Varying an antibody Fv against a Streptomyces Trm112 family protein

Target, a Trm112 family protein from Streptomyces: MNPDDPLLKILACPLDKGPLVLLLPEEPGPDAGTDAPAGTGGAADQALYNPRLRRRYPILDGIPQLLPSSGEQVTEDEHERLLERAAS

Starting antibody Fv: VH: EVQLVQSGAEVKKPGASVKVSCKASGYTFTRYLMHWVRQAPGQGLEWIGYIYPPNGKTTYARKFQGRVTMTADTSTSTVYMELSSLRSEDTAVYYCARSDVSKPDGLDYWGQGTLVTVSS VL: DVQVTQSPSSLSASVGDRVTITCRSSQSYDPEDGLSYLSWYLHKPGKAPQLLIYEVSNRASGVPDRFSGSGSGTDFTLTISSLQPEDFATYYCQQEYYPIYTFGQGTKVEIK

Structure prediction before any mutation:
């Protein structure tokens, strides 16, 4: 999903109706490269993030997964790291 | 130091539109919502809506839905509010103010205000 | 829509007085729902509003200790323990029930 995609101004969190933050692809950690099969490539590389409720929604093949059940709860520790990944 | 600097006063006729700007500096622009709030003479503060500048997502108070449009230019750290179909009761001082996108629990910094006068 | 009502609409007081302003909201405040917030502002003519209190009871940066906030549910209070000359202003509560923000109508504090 392109950071300039006009869909982003229409999309809202299904829980609070507020804005979602587009997250850049996650950088692999040093440990992930040795046992991470290719099946994780592309899937959930980008996400839409609700920083108020700490809910992360995957983007799969450019398609946001915005059902309430598609969201993942994010810990307080990860919250600040995710905000640093935000597309500017 | 956080600063929100607004465009100058405007005089408009009924039925016209006005576009007010708010230029931000001194903070991470993409981590904050930008709100617009107005005060008409002899009246209280009235919330108009907000924009999330990185993606342009807006929320407007019901009273202004259909007449207000907010936009942002992240390259200049500037937000805009356009109010159309102006009436005399739209005469007010218009303020921009920010809130944290992750904790939108207060409008902690405000612009200096822009007087918009609508006279028939 | 959320309605927020302040009381009184105006009051007269002297320097050194204890001043209490109340705010009632039609939407119950629940700090655990992640959607509810309440804040207080000071506003003087010709100046931008100033945040005093956020999340019911937390003082904003640089706000003197004489300002305090309290309350729960639908009823909230701003207290100025000893009024100073610079405190003569109009005070607003604001409730957020995310994503909508609503100001009370204001309370004007005037010199007696």
């Amino acid at each position: 999903m392109n950071p300039d995609d006009p869909l982003l101004k229409i999309l809202a969190c299904p829980l609070d109706k507020g804005p979602l933050v587009l997250l850049l692809p996650e950088e692999p950690g040093p440990d992930a490269g040795t046992d991470a099969p290719a099946g994780t490539g592309g899937a959930a590389d980008q996400a839409l993030y609700n920083p108020r409720l700490r809910r992360r929604y995957p983007i799969l093949d450019g398609i946001p997964q915005l059902l309430p059940s598609s969201g993942e709860q994010v810990t307080e520790d990860e919250h600040e790291r995710l905000l640093e990944r935000a597309a500017s | 130091e956080v600063q929100l600097v607004q465009s100058g006063a405007e005089v408009k006729k009924p039925g016209a539109s006005v576009k007010v700007s708010c230029k931000a500096s001194g903070y991470t622009f993409t981590r904050y919502l930008m709100h617009w709030v107005r005060q008409a003479p002899g009246q209280g503060l009235e919330w108009i809506g907000y924009i999330y500048p990185p993606n342009g997502k807006t929320t407007y108070a019901r009273k202004f839905q259909g007449r207000v449009t907010m936009t942002a230019d992240t390259s200049t750290s500037t937000v805009y509010m356009e109010l159309s179909s102006l009436r005399s009761e739209d005469t007010a001082v218009y303020y921009c103010a920010r809130s944290d996108v992750s904790k939108p629990d207060g409008l902690d910094y405000w612009g200096q205000g822009t007087l918009v006068t609508v006279s028939s | 829509d959320v309605q927020v009502t302040q009381s009184p609409s105006s009051l007269s007081a002297s320097v050194g007085d204890r001043v209490t302003i109340t705010c009632r909201s039609s939407q119950s405040y629940d700090p655990e729902d992640g959607l509810s917030y309440l804040s207080w502002y000071l506003h003087k003519p010709g100046k931008a509003p100033q945040l005093l209190i956020y999340e019911v009871s937390n003082r904003a940066s640089g706000v003197p200790d004489r300002f305090s906030g309290s309350g729960s549910g639908t009823d909230f209070t701003l207290t100025i323990s000893s009024l100073q000359p610079e405190d003569f202003a109009t005070y607003y509560c604001q409730q957020e029930y995310y994503p909508i923000y609503t100001f009370g109508q204001g309370t004007k504090v005037e010199i007696k």

The starting site centered on a target loop carrying Asp16, Gly18 and Pro19. Around it lay helical Leu8 to Ile10, strand residue Val21, loop residues Pro51 and Arg52, and a helix bearing Leu83.

Antibody residues are always marked heavy or light, and numbered sequentially along each chain. All other residues are the target's. Every structure and effect here was predicted, and none was measured. The baseline is the best design so far, initially the starting Fv.

Trial 1. Heavy K57W made predicted affinity far lower. The CDR-H2 lysine had lain along Lys9 to Ala12 and against Pro19, whereas the variant could not be placed reliably. A rigid indole may not fit where a flexible chain did.

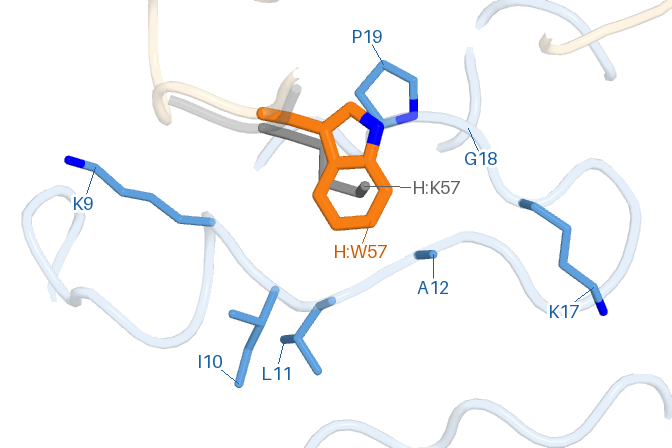
Heavy K57W near target Lys9 to Ala12 and Pro19, with the old side chain gray, the new one orange and the target blue. These views use one predicted model apiece and draw its polar contacts as dashes; the discussion ignores those that don't recur across predictions.

Trial 2. Heavy Y50R was predicted to destabilize the complex greatly. The CDR-H2 tyrosine had rested on Pro19, and no dependable binding geometry emerged with arginine. A charge was probably a poor partner for the nonpolar proline ring.

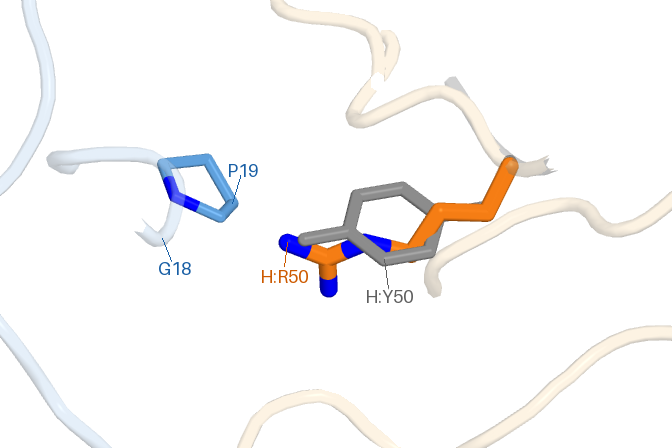
Heavy Y50R, overlaid on the baseline pose, beside target Gly18 and Pro19.

Trial 3. With heavy Y52F + heavy K57R, the modelled interaction got weaker. Phenylalanine kept the CDR-H2 tyrosine's contacts with Pro19 and Val21. Arginine preserved the charge but met only Pro19, and losing Lys9 to Ala12 seemed the likelier cause.

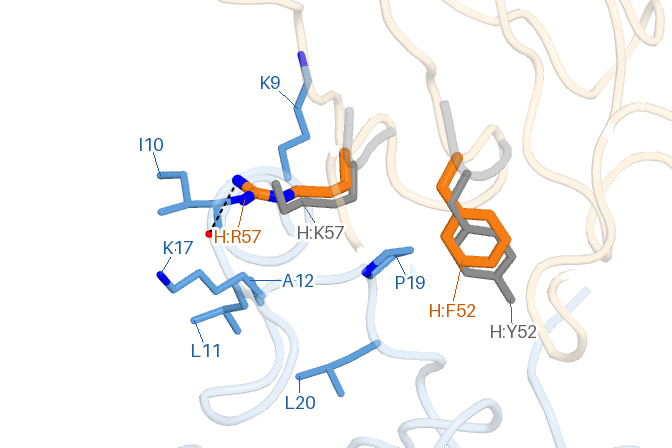
Heavy Y52F + heavy K57R with target Lys9 to Ala12, Pro19 and Leu20.

Trial 4. The predicted effect of heavy R31L + heavy Y52Q was strongly negative. The CDR-H1 arginine had formed a salt bridge with Glu80 and leaned on Leu83, while the tyrosine had covered Pro19 and Val21. The variant's placement was uncertain, and either the lost charge or the lost ring could have mattered.

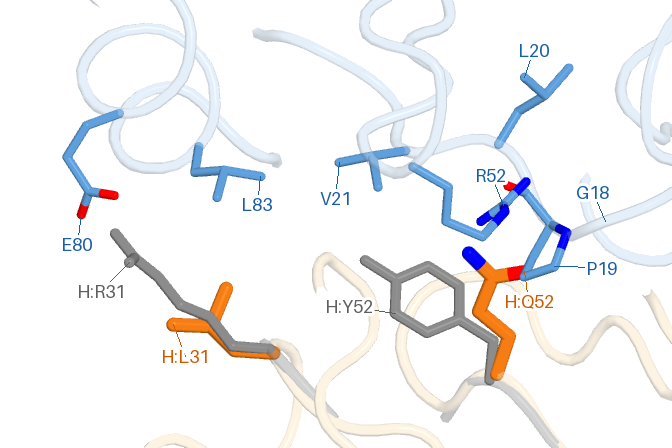
Heavy R31L + heavy Y52Q, overlaid on the baseline pose, with target Pro19, Val21, Glu80 and Leu83.

Trial 5. Heavy R31K + heavy Y52F left predicted affinity about the same, and the baseline stayed. Lysine lost the Glu80 salt bridge and only grazed Leu83, while phenylalanine still covered Pro19 and Val21. Unless the two effects cancelled, neither the bridge nor the hydroxyl appeared to contribute much.

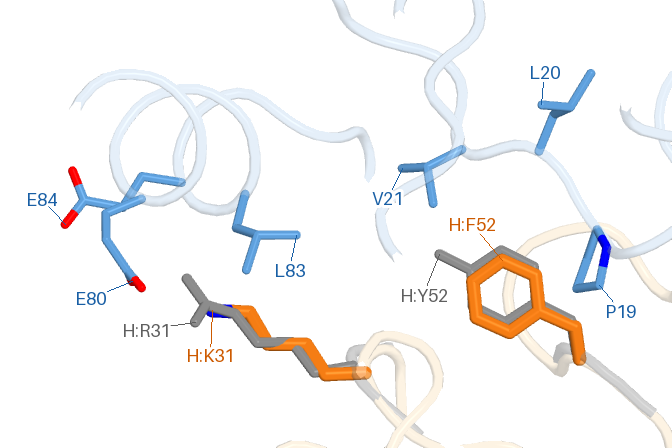
Heavy R31K + heavy Y52F with target Pro19, Val21, Glu80 and Leu83.

Trial 6. Heavy V101W made the modelled interaction much weaker. The CDR-H3 valine had sat against Pro51, and tryptophan gave no convincing arrangement, perhaps for lack of room.

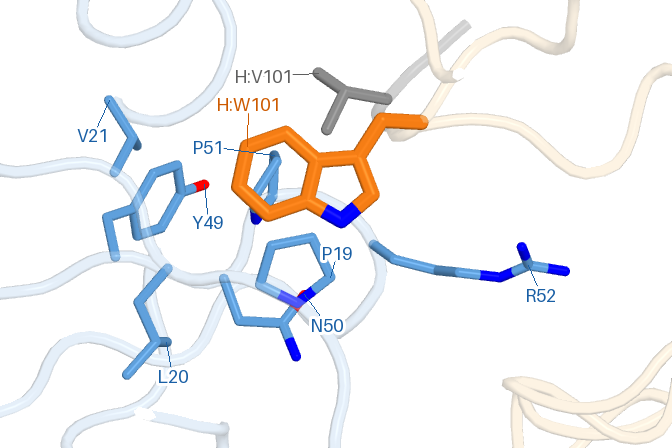
Heavy V101W near target Pro19 to Val21 and Tyr49 to Arg52.

Trial 7. For heavy N55L + heavy G56E + heavy K57W + light L35Q, predicted affinity was far lower. In CDR-H2, the asparagine had touched Leu8 and hydrogen-bonded to the Leu20 backbone, and the glycine had brushed Lys9. The CDR-L1 leucine had met Asp16. No trustworthy pose remained, and the tryptophan alone, as in trial 1, could have accounted for that.

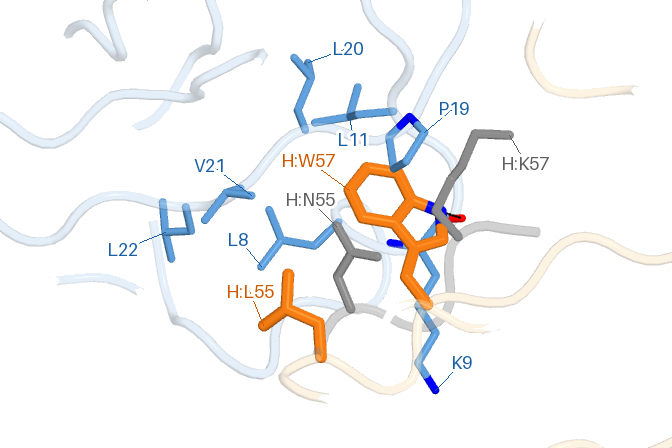
Heavy N55L + heavy K57W with target Leu8, Lys9, Pro19 and Leu20.

Trial 8. Heavy Y52F + light Y98F was predicted to stabilize the complex and became the baseline. Heavy Phe52 stayed on Pro19 and Val21, and light Phe98, in CDR-L3, stayed on Asp16, Gly18, Pro19 and Arg52. These unchanged contacts did not explain the gain, and neither replacement was tested alone.

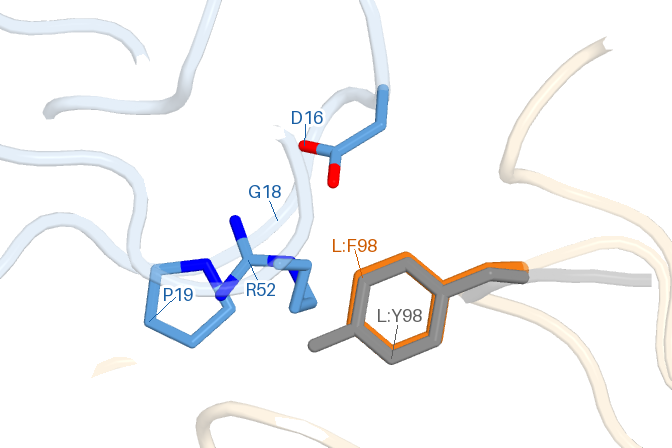
Light Y98F with target Asp16, Gly18, Pro19 and Arg52.

Trial 9. Light F98N had a negative predicted effect. Of the ring's four partners, asparagine kept only Asp16. It was probably too small and polar to cover Gly18, Pro19 and Arg52.

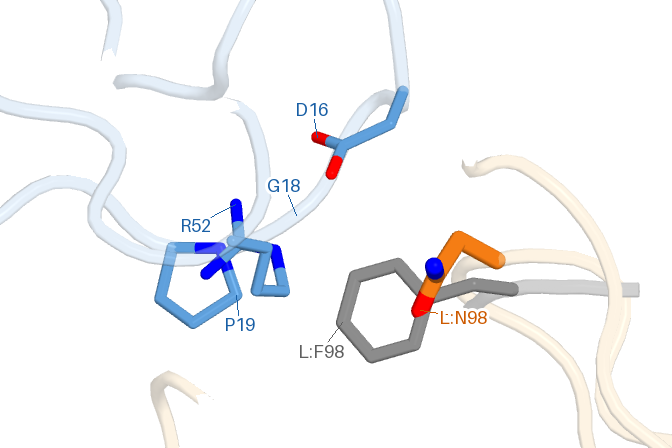
Light F98N with target Asp16, Gly18, Pro19 and Arg52.

Trial 10. Heavy R31H lowered predicted affinity. In this baseline, arginine lay against Leu83 and hydrogen-bonded to its backbone. Histidine touched Ala87 instead, apparently lacking the reach to keep that bond.

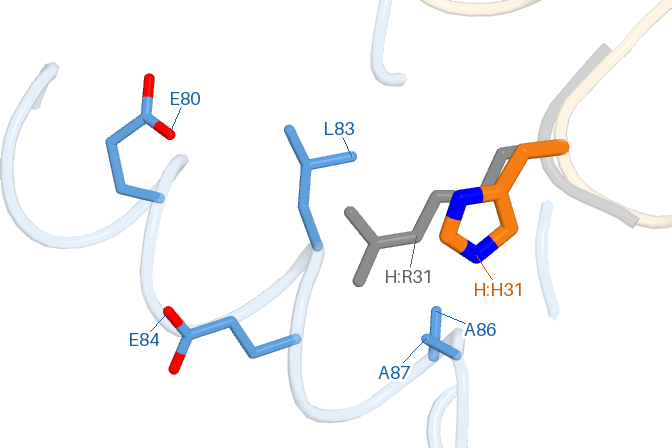
Heavy R31H near target Glu80, Leu83 and Ala87.

Trial 11. With heavy G56R + heavy S102W + light L35N + light F98K, the modelled interaction got stronger, and all four entered the baseline. The CDR-H3 serine had touched only Pro51. Tryptophan added Val21, Tyr49, His79, Leu82, Leu83 and Ala86, a largely hydrophobic patch suited to a broad ring. Heavy Arg56 settled against Lys9, light Asn35 stayed on Asp16, and light Lys98 retained just a faint contact with Asp16. Elsewhere, heavy Leu33 gained Pro19, heavy Arg31 left Leu83, and heavy Lys57 left Ala12 and Pro19. The tryptophan was a plausible contributor but was not isolated.

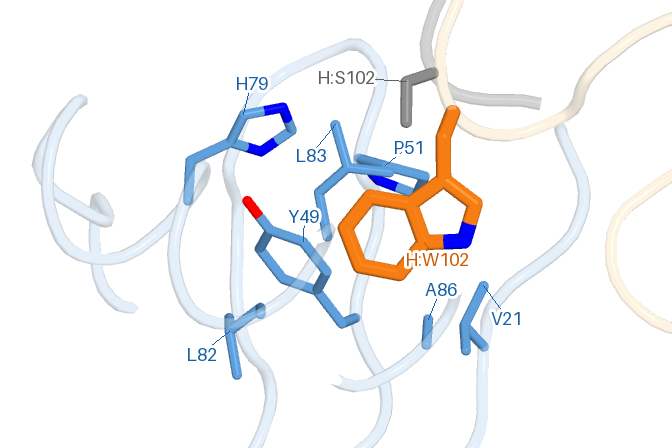
Heavy S102W among target Val21, Tyr49, Pro51, His79, Leu82, Leu83 and Ala86.

Trial 12. Heavy R56G + heavy W102S was predicted to destabilize the complex severely. Glycine scarcely reached Lys9 and serine kept only Pro51, although heavy Arg31 regained its backbone bond and heavy Lys57 returned to Pro19. The reverted pair therefore mattered jointly, with the contacts pointing more toward the tryptophan.

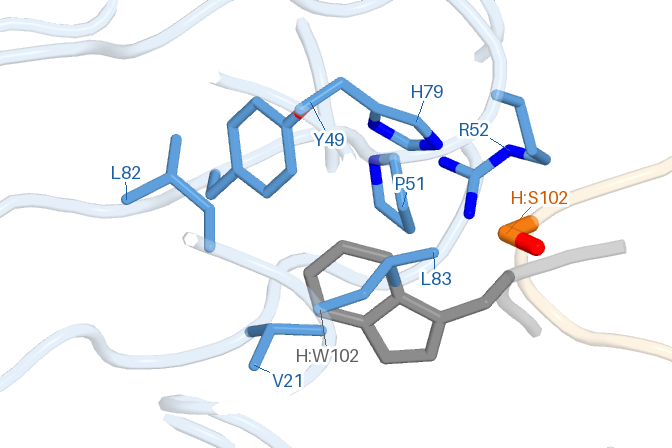
Heavy W102S with target Val21, Tyr49, Pro51, His79, Leu82 and Leu83.

Trial 13. After heavy K57S, predicted affinity was lower. Lysine had spanned Lys9, Ile10 and Leu11, but serine reached only Lys9. Since tryptophan and arginine had also appeared in poorer variants, this spot seemed to prefer a chain both long and slim.

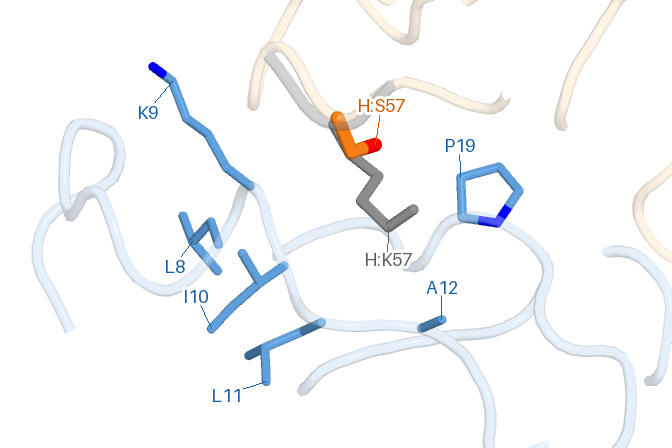
Heavy K57S beside target Leu8 to Ala12 and Pro19.

Trial 14. Heavy N55I weakened the modelled interaction. Isoleucine still met Leu8, but its side chain could not hydrogen-bond to the Leu20 backbone, a likely cost. Neighbors shifted too: heavy Leu33 lost Pro19, heavy Trp102 lost Val21, heavy Arg31 regained Leu83, and heavy Lys57 traded Ile10 for Pro19 and a bond to the Lys9 backbone.

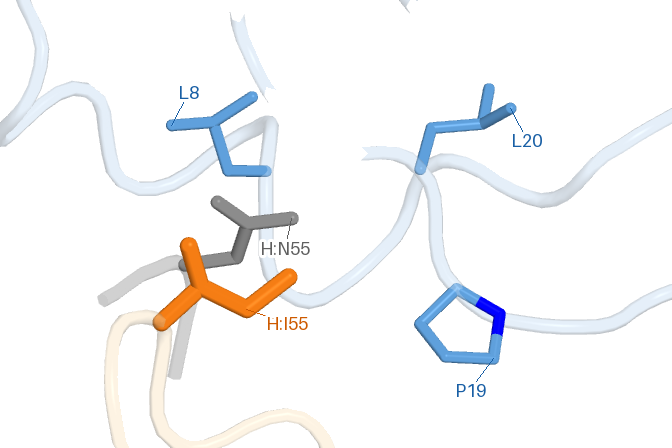
Heavy N55I with target Leu8, Pro19 and Leu20.

Trial 15. Light P99Y had a positive predicted effect and was kept. The CDR-L3 proline had touched Lys17. Tyrosine instead covered Asp16, Gly18, Pro19 and Arg52, hydrogen-bonding to the last. It may have helped by restoring a ring to the surface that light Phe98 once occupied. Heavy Val101 also gained Pro19, and light Glu32 reached Leu15 and Leu53.

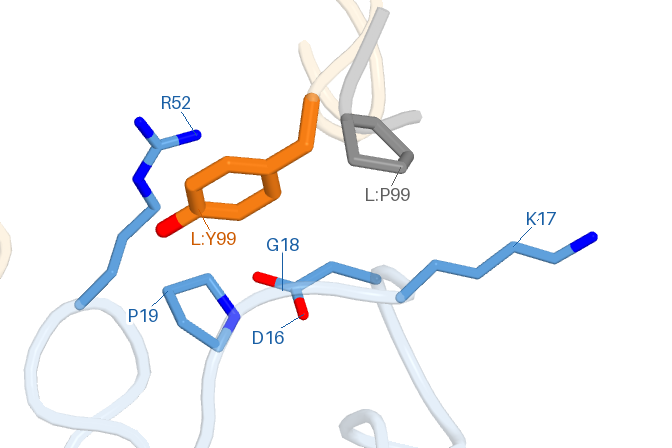
Light P99Y with target Asp16 to Pro19 and Arg52.

The best design overall came from trial 15: VH: EVQLVQSGAEVKKPGASVKVSCKASGYTFTRYLMHWVRQAPGQGLEWIGYIFPPNRKTTYARKFQGRVTMTADTSTSTVYMELSSLRSEDTAVYYCARSDVWKPDGLDYWGQGTLVTVSS VL: DVQVTQSPSSLSASVGDRVTITCRSSQSYDPEDGNSYLSWYLHKPGKAPQLLIYEVSNRASGVPDRFSGSGSGTDFTLTISSLQPEDFATYYCQQEYKYIYTFGQGTKVEIK

Relative to the start, it carried heavy Y52F + heavy G56R + heavy S102W + light L35N + light Y98K + light P99Y. Its predicted affinity was far higher, and its interface was modelled with confidence.

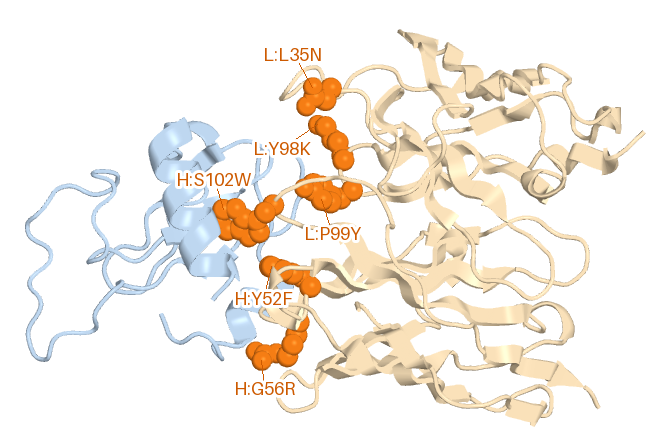
The final complex, with the target pale blue, the binder pale orange and side chains that differ from the start as orange spheres.

The predictions favored aromatic rings on three target surfaces: heavy Phe52 on Pro19 and Val21, heavy Trp102 between Tyr49, Pro51 and the Leu83 helix, and light Tyr99 across the Asp16 loop and Arg52. They also favored a backbone hydrogen bond from heavy Asn55, a long, slim chain at heavy Lys57 and a compact one at heavy Val101. Heavy Arg56 against Lys9 and a salt bridge from light Glu96 to Arg52 rounded out the modelled interface.

The changes to avoid, by the same predictions, were tryptophan at heavy 57 or 101, arginine at heavy 50, serine at heavy 57, isoleucine at heavy 55 and, at least in an earlier baseline, histidine at heavy 31. Leaving the Asp16 loop without a light-chain ring also appeared costly.